User: What surface of the target does this binder cover? The target is a DUF995 domain-containing protein from Hyphomicrobiales, and the binder is a 65-residue minibinder.

Target: MKFRLSVTALFFTCVPLSTTLSATLPEGATELSSQEVRSMYEGKSSDWKSVRIFFASDGSAKMVRKDKKAYGEGNWKVSGNKMCLTIETVQVASGKKQKVDDCYTWHKSGEKYFMRWSGDEAKADAYRDNEPSRLSKGDRVSKEFAGLKK

Starting binder: SNEEIIKILEEMIDILLDMILEADVRNNHVDDDSDEDKILKAMIKTLNEMLSIVKKEHAKAVASQ

Predicted structure:
């Protein structure tokens, strides 16, 4: 009897924590307010795979690539449960410019936050549930941005 | 014409840069070492190799003006 219980407990403790990397919204999920979305970004820097972005309180944004090959600046704004980001990027070596124009739609259910990128808006199952962990207080961008821009 | 070849190569560079940017933006929110992460990283790597080739051809065409 104790062996069966211990084996069952070991199986449950060996189950990986990862469940879904993208999902549909759970039943009863609600939209974040504009103030909640603003609080998610304002005064914080993202630490995304290829870029860091600082979201300044005045609605400006600065971006650097982690490989140091490009930088950018522009604006972020909140409308309803959406944050929209417009950045002009500049490649350091060539001076070539590109435009980033993306929105991120936010919902919550219990303690979890769900975000969908505007490039996936036709996909009901494209919500991500770990996006707040990629934002942290402080400006980790502007110093490197100034160095790359000169 | 050489001028027309240069223009085509510049358009190809812009297209490749846009494809790389879209793949990068998509991959920013994907978990490390997931299947999607590996696929997007492989695609970005391939697009950058193509970009390098096109940039070399562009430089040759410009130098031959």
């Amino acid at each position: 009897m104790k062996f069966r219980l211990s084996v069952t407990a070991l199986f449950f403790t060996c189950v990986p924590l990862s469940t879904t990397l993208s999902a549909t919204l759970p039943e009863g999920a609600t939209e974040l307010s504009s103030q909640e979305v603003r609080s998610m970004y304002e005064g914080k820097s993202s630490d995304w795979k290829s870029v860091r972005i600082f979201f300044a309180s005045d609605g400006s944004a600065k971006m650097v690539r982690k490989d140091k090959k490009a930088y950018g600046e522009g604006n972020w704004k909140v409308s309803g449960n959406k944050m929209c980001l417009t950045i002009e990027t500049v490649q350091v070596a060539s001076g070539k410019k590109q435009k980033v124009d993306d929105c991120y739609t936010w919902h919550k259910s219990g303690e979890k936050y769900f975000m969908r990128w505007s490039g996936d808006e036709a996909k009901a199952d494209a919500y991500r549930d770990n996006e707040p962990s990629r934002l942290s207080k402080g400006d980790r961008v502007s110093k490197e941005f100034a160095g790359l821009k000169k | 014409s050489n001028e027309e070849i240069i223009k085509i190569l510049e358009e190809m560079i812009d297209i490749l840069l846009d494809m790389i940017l879209e793949a990068d933006v998509r991959n920013n929110h994907v978990d490390d070492d997931s299947d999607e992460d590996k696929i997007l990283k492989a695609m970005i790597k391939t697009l950058n190799e193509m970009l390098s080739i096109v940039k070399k051809e562009h430089a040759k065409a410009v130098a031959s003006q």

Advisor: It covers strands and loops bearing the target's aromatic Trp48, Tyr104 and Trp117 and basic Lys49, Arg65, Lys96, Arg128 and Arg134, mainly with its first helix and the following loop. All structures and binding effects here are computed predictions, not measurements.

User: The binder's loop residue Val30 hydrogen-bonds through its backbone to target Lys49. Does Val30 to Asp reduce the predicted hold?

Advisor: Yes, greatly, and no reliable pose emerges. Losing a valine side chain need not break a backbone bond, so that contact doesn't explain it. Added charge beside the binder's Asp31 and Asp32 may disturb the loop.

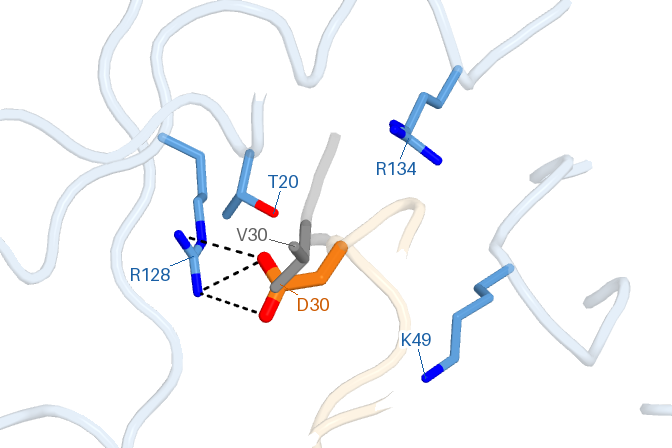
Val30 to Asp near target Lys49, Arg128 and Arg134, with the old side chain gray, the new one orange and target residues blue. These views use one predicted model apiece and draw its polar contacts as dashes; the text goes by what most predictions agree on, which may be fewer bonds.

User: Glu22, in the binder's first helix, only grazes target Trp117. Does Glu22 to Asn tighten or loosen the modelled complex?

Advisor: Neither, to any clear degree. Asn grazes Trp117 too, suggesting a peripheral position. The starting binder remains the working design.

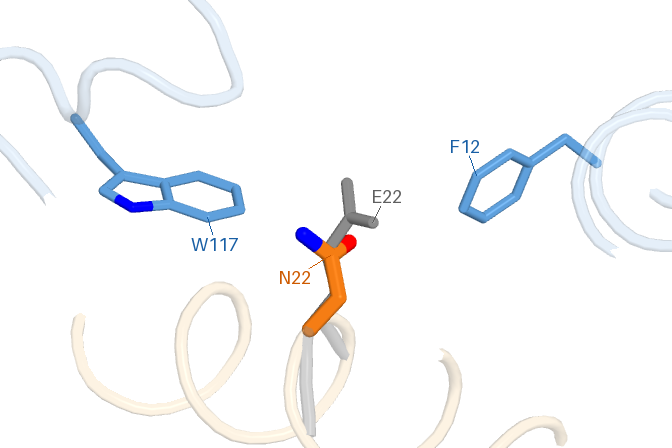
Glu22 to Asn, with target Phe12 and Trp117.

User: Binder Asn28 rests against target Trp48 and hydrogen-bonds to Lys49, Ser50 and Arg134. Ser34 brushes target Leu21, and Asp37, in the second helix, pairs with Lys49. Describe the predicted affinity after Asn28 to Trp, Ser34 to Val and Asp37 to Tyr.

Advisor: Predicted affinity falls steeply, with no dependable pose. Bulky Trp probably cannot reproduce the small amide's hydrogen bonds, and Tyr cannot form a salt bridge, but the mutations' effects can't be separated.

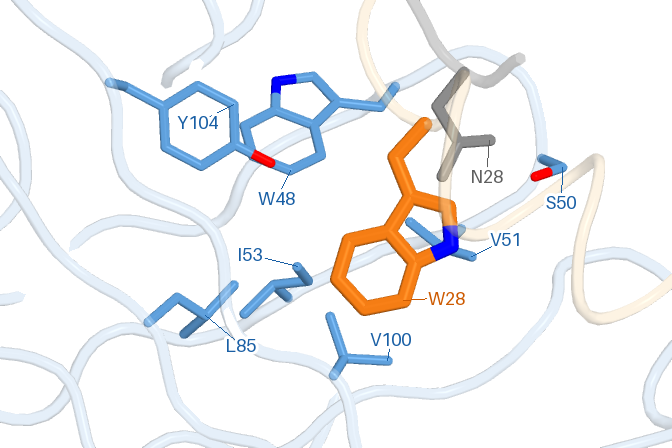
Asn28 to Trp, with target Trp48, Ser50, Val51 and Tyr104.

User: Does Ser34 to His alone, at that loop position brushing target Leu21, reduce the predicted hold?

Advisor: Yes, severely, leaving the pose uncertain. So faint a contact doesn't account for this; perhaps the loop needs a small residue to keep its shape.

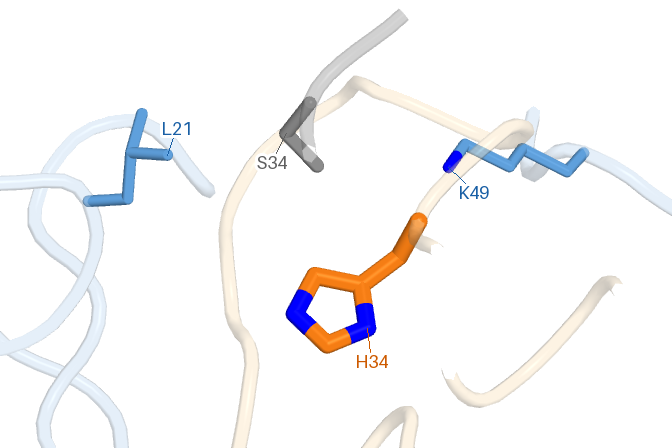
Ser34 to His, with target Leu21 and Lys49.

User: Binder Val25 and Arg26 lie against target Trp117, Arg26 pairs with Asp120, and Asp32 and Asp37 pair with Lys49. What do Val25 to Thr, Arg26 to Lys, Asp32 to Tyr and Asp37 to Val do to the modelled complex?

Advisor: They loosen it, and the binder sits differently. Thr25 meets target Arg65 and Thr89, Lys26 meets Val100, Tyr32 hydrogen-bonds to Asp120 and Arg128, and Val37 has no lasting partner. These apparently don't make up for the lost packing and salt bridges.

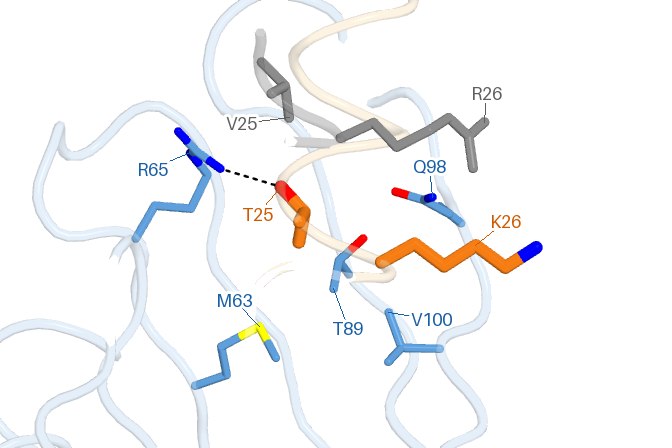
Arg26 to Lys and Val25 to Thr, with target Arg65, Thr89 and Val100.

User: The binder's own Leu21, in the first helix, sits against target Gln98 and Val100. How does predicted affinity respond to Leu21 to Val?

Advisor: It falls. Val scarcely reaches either residue, so it is probably too short.

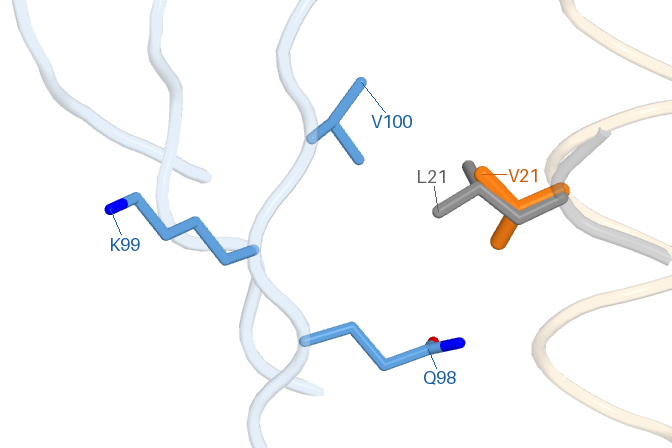
Binder Leu21 to Val, with target Gln98, Lys99 and Val100.

User: Binder Asn28 and Val30 hydrogen-bond to the target's Lys49 loop, Asp31 pairs with Arg134, and Asp31 and Ser34 touch target Leu21. Do Asn28 to Ile, Val30 to Glu, Asp31 to Leu and Ser34 to Met reduce the predicted hold?

Advisor: Yes, drastically, and the binder has no trustworthy placement. Removing an amide and a charge could contribute, but positions 30 and 34 have each proved sensitive alone, so no single cause stands out.

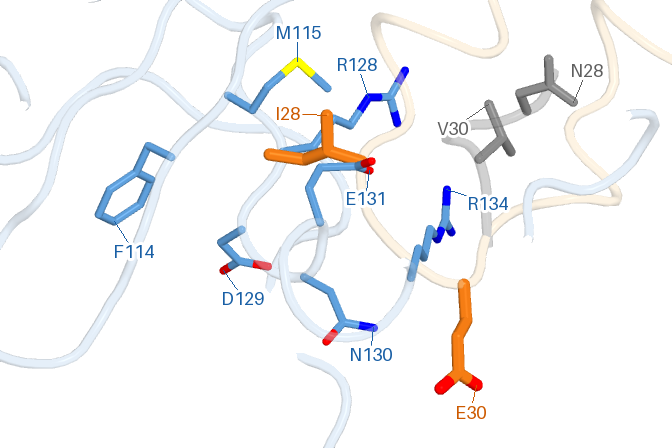
Asn28 to Ile and Val30 to Glu, with target Arg128, Glu131 and Arg134.

User: Asp24, in the binder's first helix, forms a salt bridge with target Arg65. Does Asp24 to Glu tighten or loosen the modelled complex?

Advisor: It tightens it, and this variant becomes the working design. The salt bridge persists, and the longer side chain may fit more comfortably between target Ser50 and Arg65.

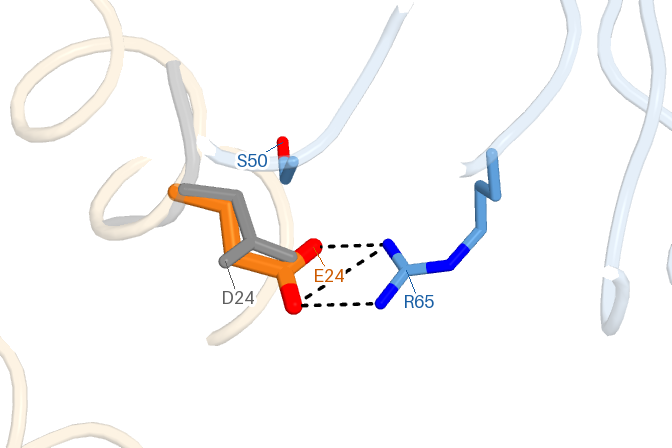
Asp24 to Glu, with target Ser50 and Arg65.

User: Return to binder Leu21, against target Gln98 and Val100. Describe the predicted affinity after Leu21 to Gln.

Advisor: It holds about steady, so Leu stays. Gln lies against Gln98 and hydrogen-bonds to it and to the Lys99 backbone, plausibly offsetting the lost Val100 contact. Reach seems to matter more than hydrophobicity here.

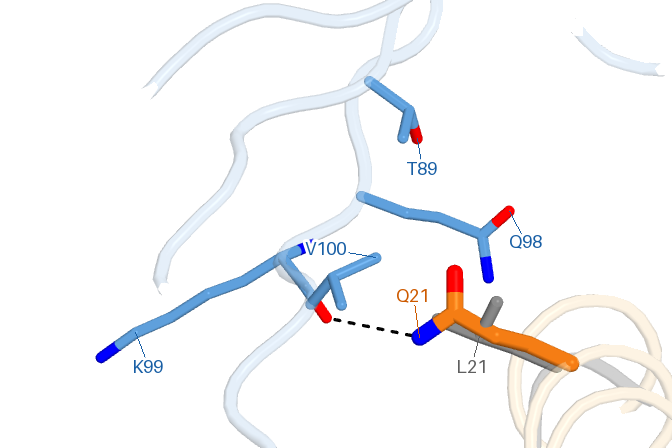
Binder Leu21 to Gln, with target Gln98, Lys99 and Val100.

User: Binder Glu24 pairs with target Arg65. Does Glu24 to Arg reduce the predicted hold?

Advisor: No, it is essentially unaffected, and Glu stays. Arg24 lies against Arg65 despite their like charges. Elsewhere, binder Val30 gains a backbone bond to Arg134, while Asp31 loses its Arg134 salt bridge and Asn27 a bond to Lys49. The salt bridge at 24 looks replaceable by packing.

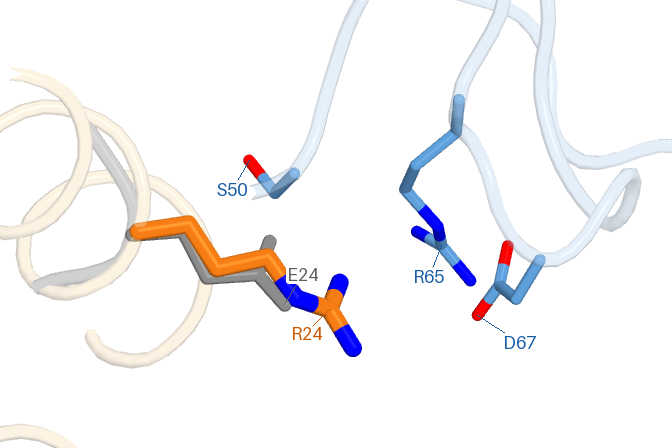
Glu24 to Arg, with target Ser50, Arg65 and Asp67.

User: In the binder's first helix, Met12 has no regular target partner, Leu17 touches target Lys96 and bonds through its backbone to Gln98, and Asn27 hydrogen-bonds to Lys49. Do Met12 to Arg, Leu17 to Glu and Asn27 to Trp tighten or loosen the modelled complex?

Advisor: They tighten it, and all three enter the working design. Glu17 adds a salt bridge with Lys96 and a hydrogen bond to Gln91, Trp27 lies across Lys49 and Ser50, and Arg12 stays off the interface. Either new set of contacts could help; this variant can't say which.

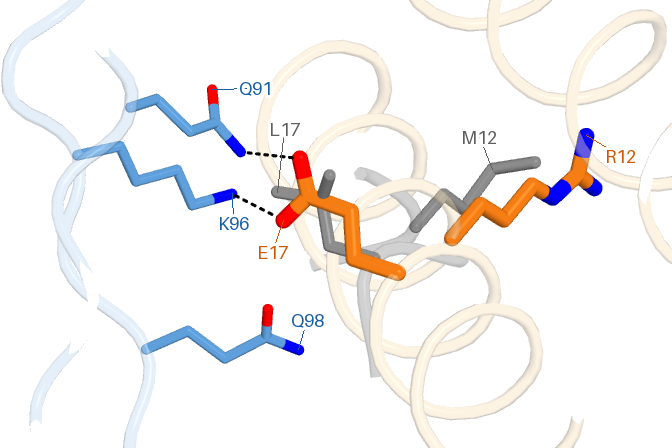
Leu17 to Glu and Met12 to Arg, with target Gln91, Lys96 and Gln98.

User: With binder Trp27 lying on target Lys49 and Ser50, what does Trp27 to Asn do to predicted affinity?

Advisor: It falls, so Trp stays. Asn recovers its hydrogen bonding to Lys49 but leaves Ser50, and binder His29 and Val30 lose contacts with Arg134 and Arg128. This isolates a contribution from Trp27, likely its broad ring covering the target loop.

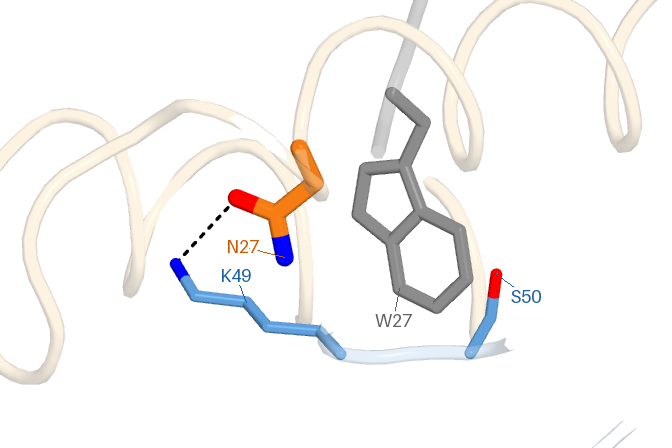
Trp27 to Asn, with target Lys49 and Ser50.

User: Binder Asp14 pairs with target Lys96, Leu21 contacts Gln98 and Val100, Glu24 touches Ser50 and pairs with Arg65, and Lys55, in the second helix, skims Gln91. Do Asp14 to Ser, Leu21 to Met, Glu24 to Leu and Lys55 to Arg reduce the predicted hold?

Advisor: No, it becomes firmer, making this the working design. Ser14 hydrogen-bonds to Lys96, whose salt bridge passes to binder Asp18. Met21 keeps leucine's partners, Leu24 nestles against Ser50 and Arg65, and Arg55 skims Gln91, Ala93 and Ser94. Better packing may be responsible, though the mutations are judged together.

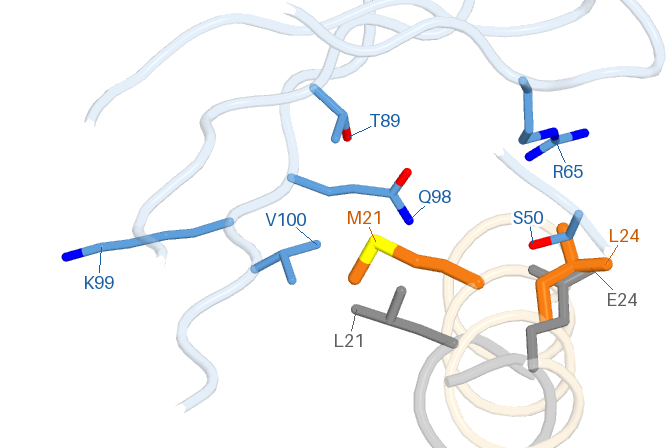
Leu21 to Met and Glu24 to Leu, with target Ser50, Arg65, Gln98 and Val100.

User: Binder Leu24 rests on target Ser50 and Arg65. Does Leu24 to Glu tighten or loosen the modelled complex?

Advisor: It loosens it greatly, so Leu stays. Glu restores the Arg65 salt bridge but sits near the target's acidic Asp67, and binder Asp31 loses its pairing with Arg128. Taken with Asp and Arg at this position, that suggests the site rewards nonpolar packing more than charge pairing.

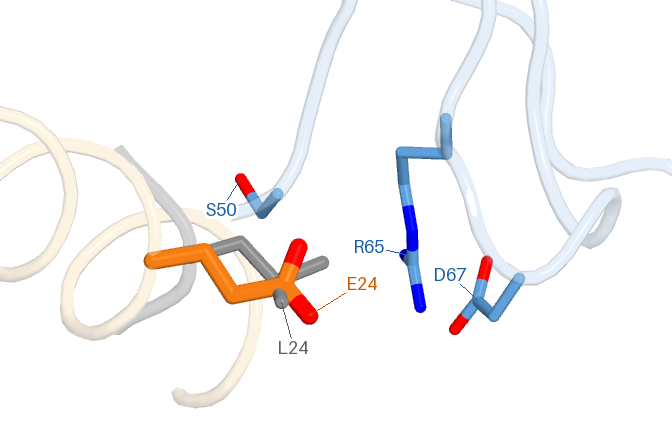
Leu24 to Glu, with target Ser50, Arg65 and Asp67.

User: Binder Asp18 engages target Lys96 and Gln98, Leu24 touches Ser50 and Arg65, Asn28 bonds to Lys49 and Ser50, and Asp31 pairs with Arg128. Describe the predicted affinity after Asp18 to Gln, Leu24 to Val, Asn28 to Thr and Asp31 to Phe.

Advisor: It drops sharply, without a credible pose. Removing acidic partners while shortening side chains at 24 and 28 could weaken several anchors at once.

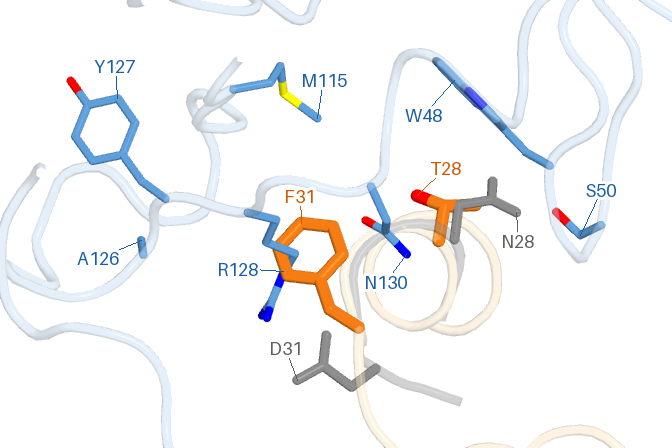
Asp31 to Phe and Asn28 to Thr, with target Trp48, Ser50 and Arg128.

User: Binder Asp18 pairs with target Lys96, Val30's backbone bonds to Lys49, and Asp31 pairs with Arg128. Do Asp18 to Asn, Val30 to Ala and Asp31 to Ser reduce the predicted hold?

Advisor: Yes, by a wide margin. Asn18 only brushes Gln98, Ala30 keeps the backbone bond, and Ser31 turns to target Ser22. Binder Glu17 and Arg26 also lose contacts with Lys96, Gln98 and Trp117. The missing salt bridges are a plausible cause, though neither is isolated.

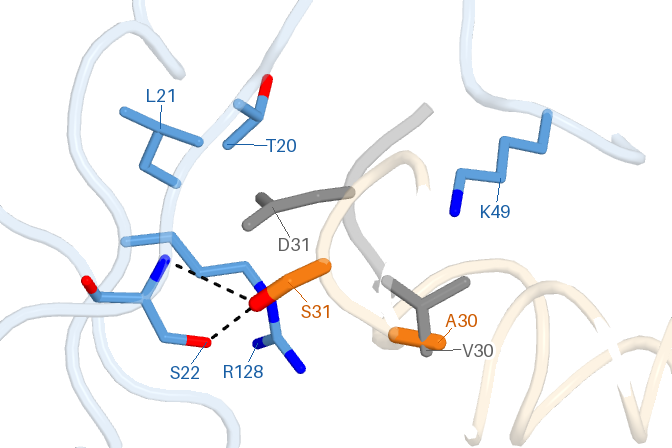
Asp31 to Ser and Val30 to Ala, with target Ser22, Lys49 and Arg128.

User: Which design comes out best, and what does this target want?

Advisor: The best carries Met12 to Arg, Asp14 to Ser, Leu17 to Glu, Leu21 to Met, Asp24 to Leu, Asn27 to Trp and Lys55 to Arg. It is predicted to bind far better than the start, with a confidently modelled interface.

Final binder: SNEEIIKILEERISILEDMIMEALVRWNHVDDDSDEDKILKAMIKTLNEMLSIVRKEHAKAVASQ

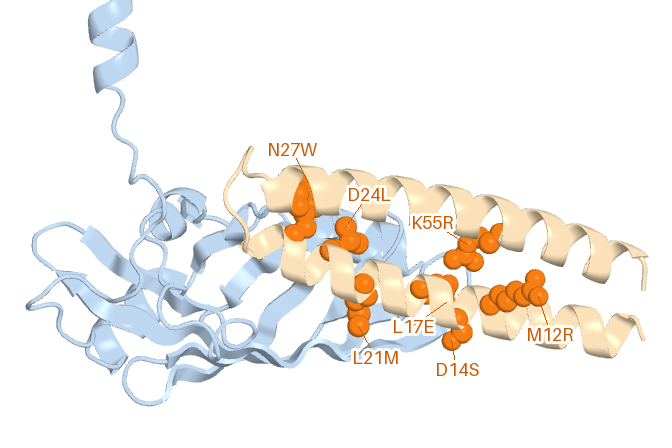
The final complex, target pale blue and binder pale orange, with side chains that differ from the start as orange spheres.

The predictions most directly favor Leu at binder position 24, against target Ser50 and Arg65, and Trp at 27, over Lys49 and Ser50. Position 21 needs enough length to reach Gln98, as Leu, Gln and Met have.

Less directly, from contacts and grouped mutations, they favor keeping binder Asn28 bonded to the Lys49 loop, Val25, Arg26 and His29 against the target's aromatic residues, and polar Ser14 and Glu17 near Lys96. Acidic residues suit binder positions 18, 31, 32 and 37, facing target Lys96, Arg128, Arg134 and Lys49.

They disfavor Val at 21, an acid at 24 or 30, His in place of Ser34, and combinations that replace Asn28 or strip those acidic partners.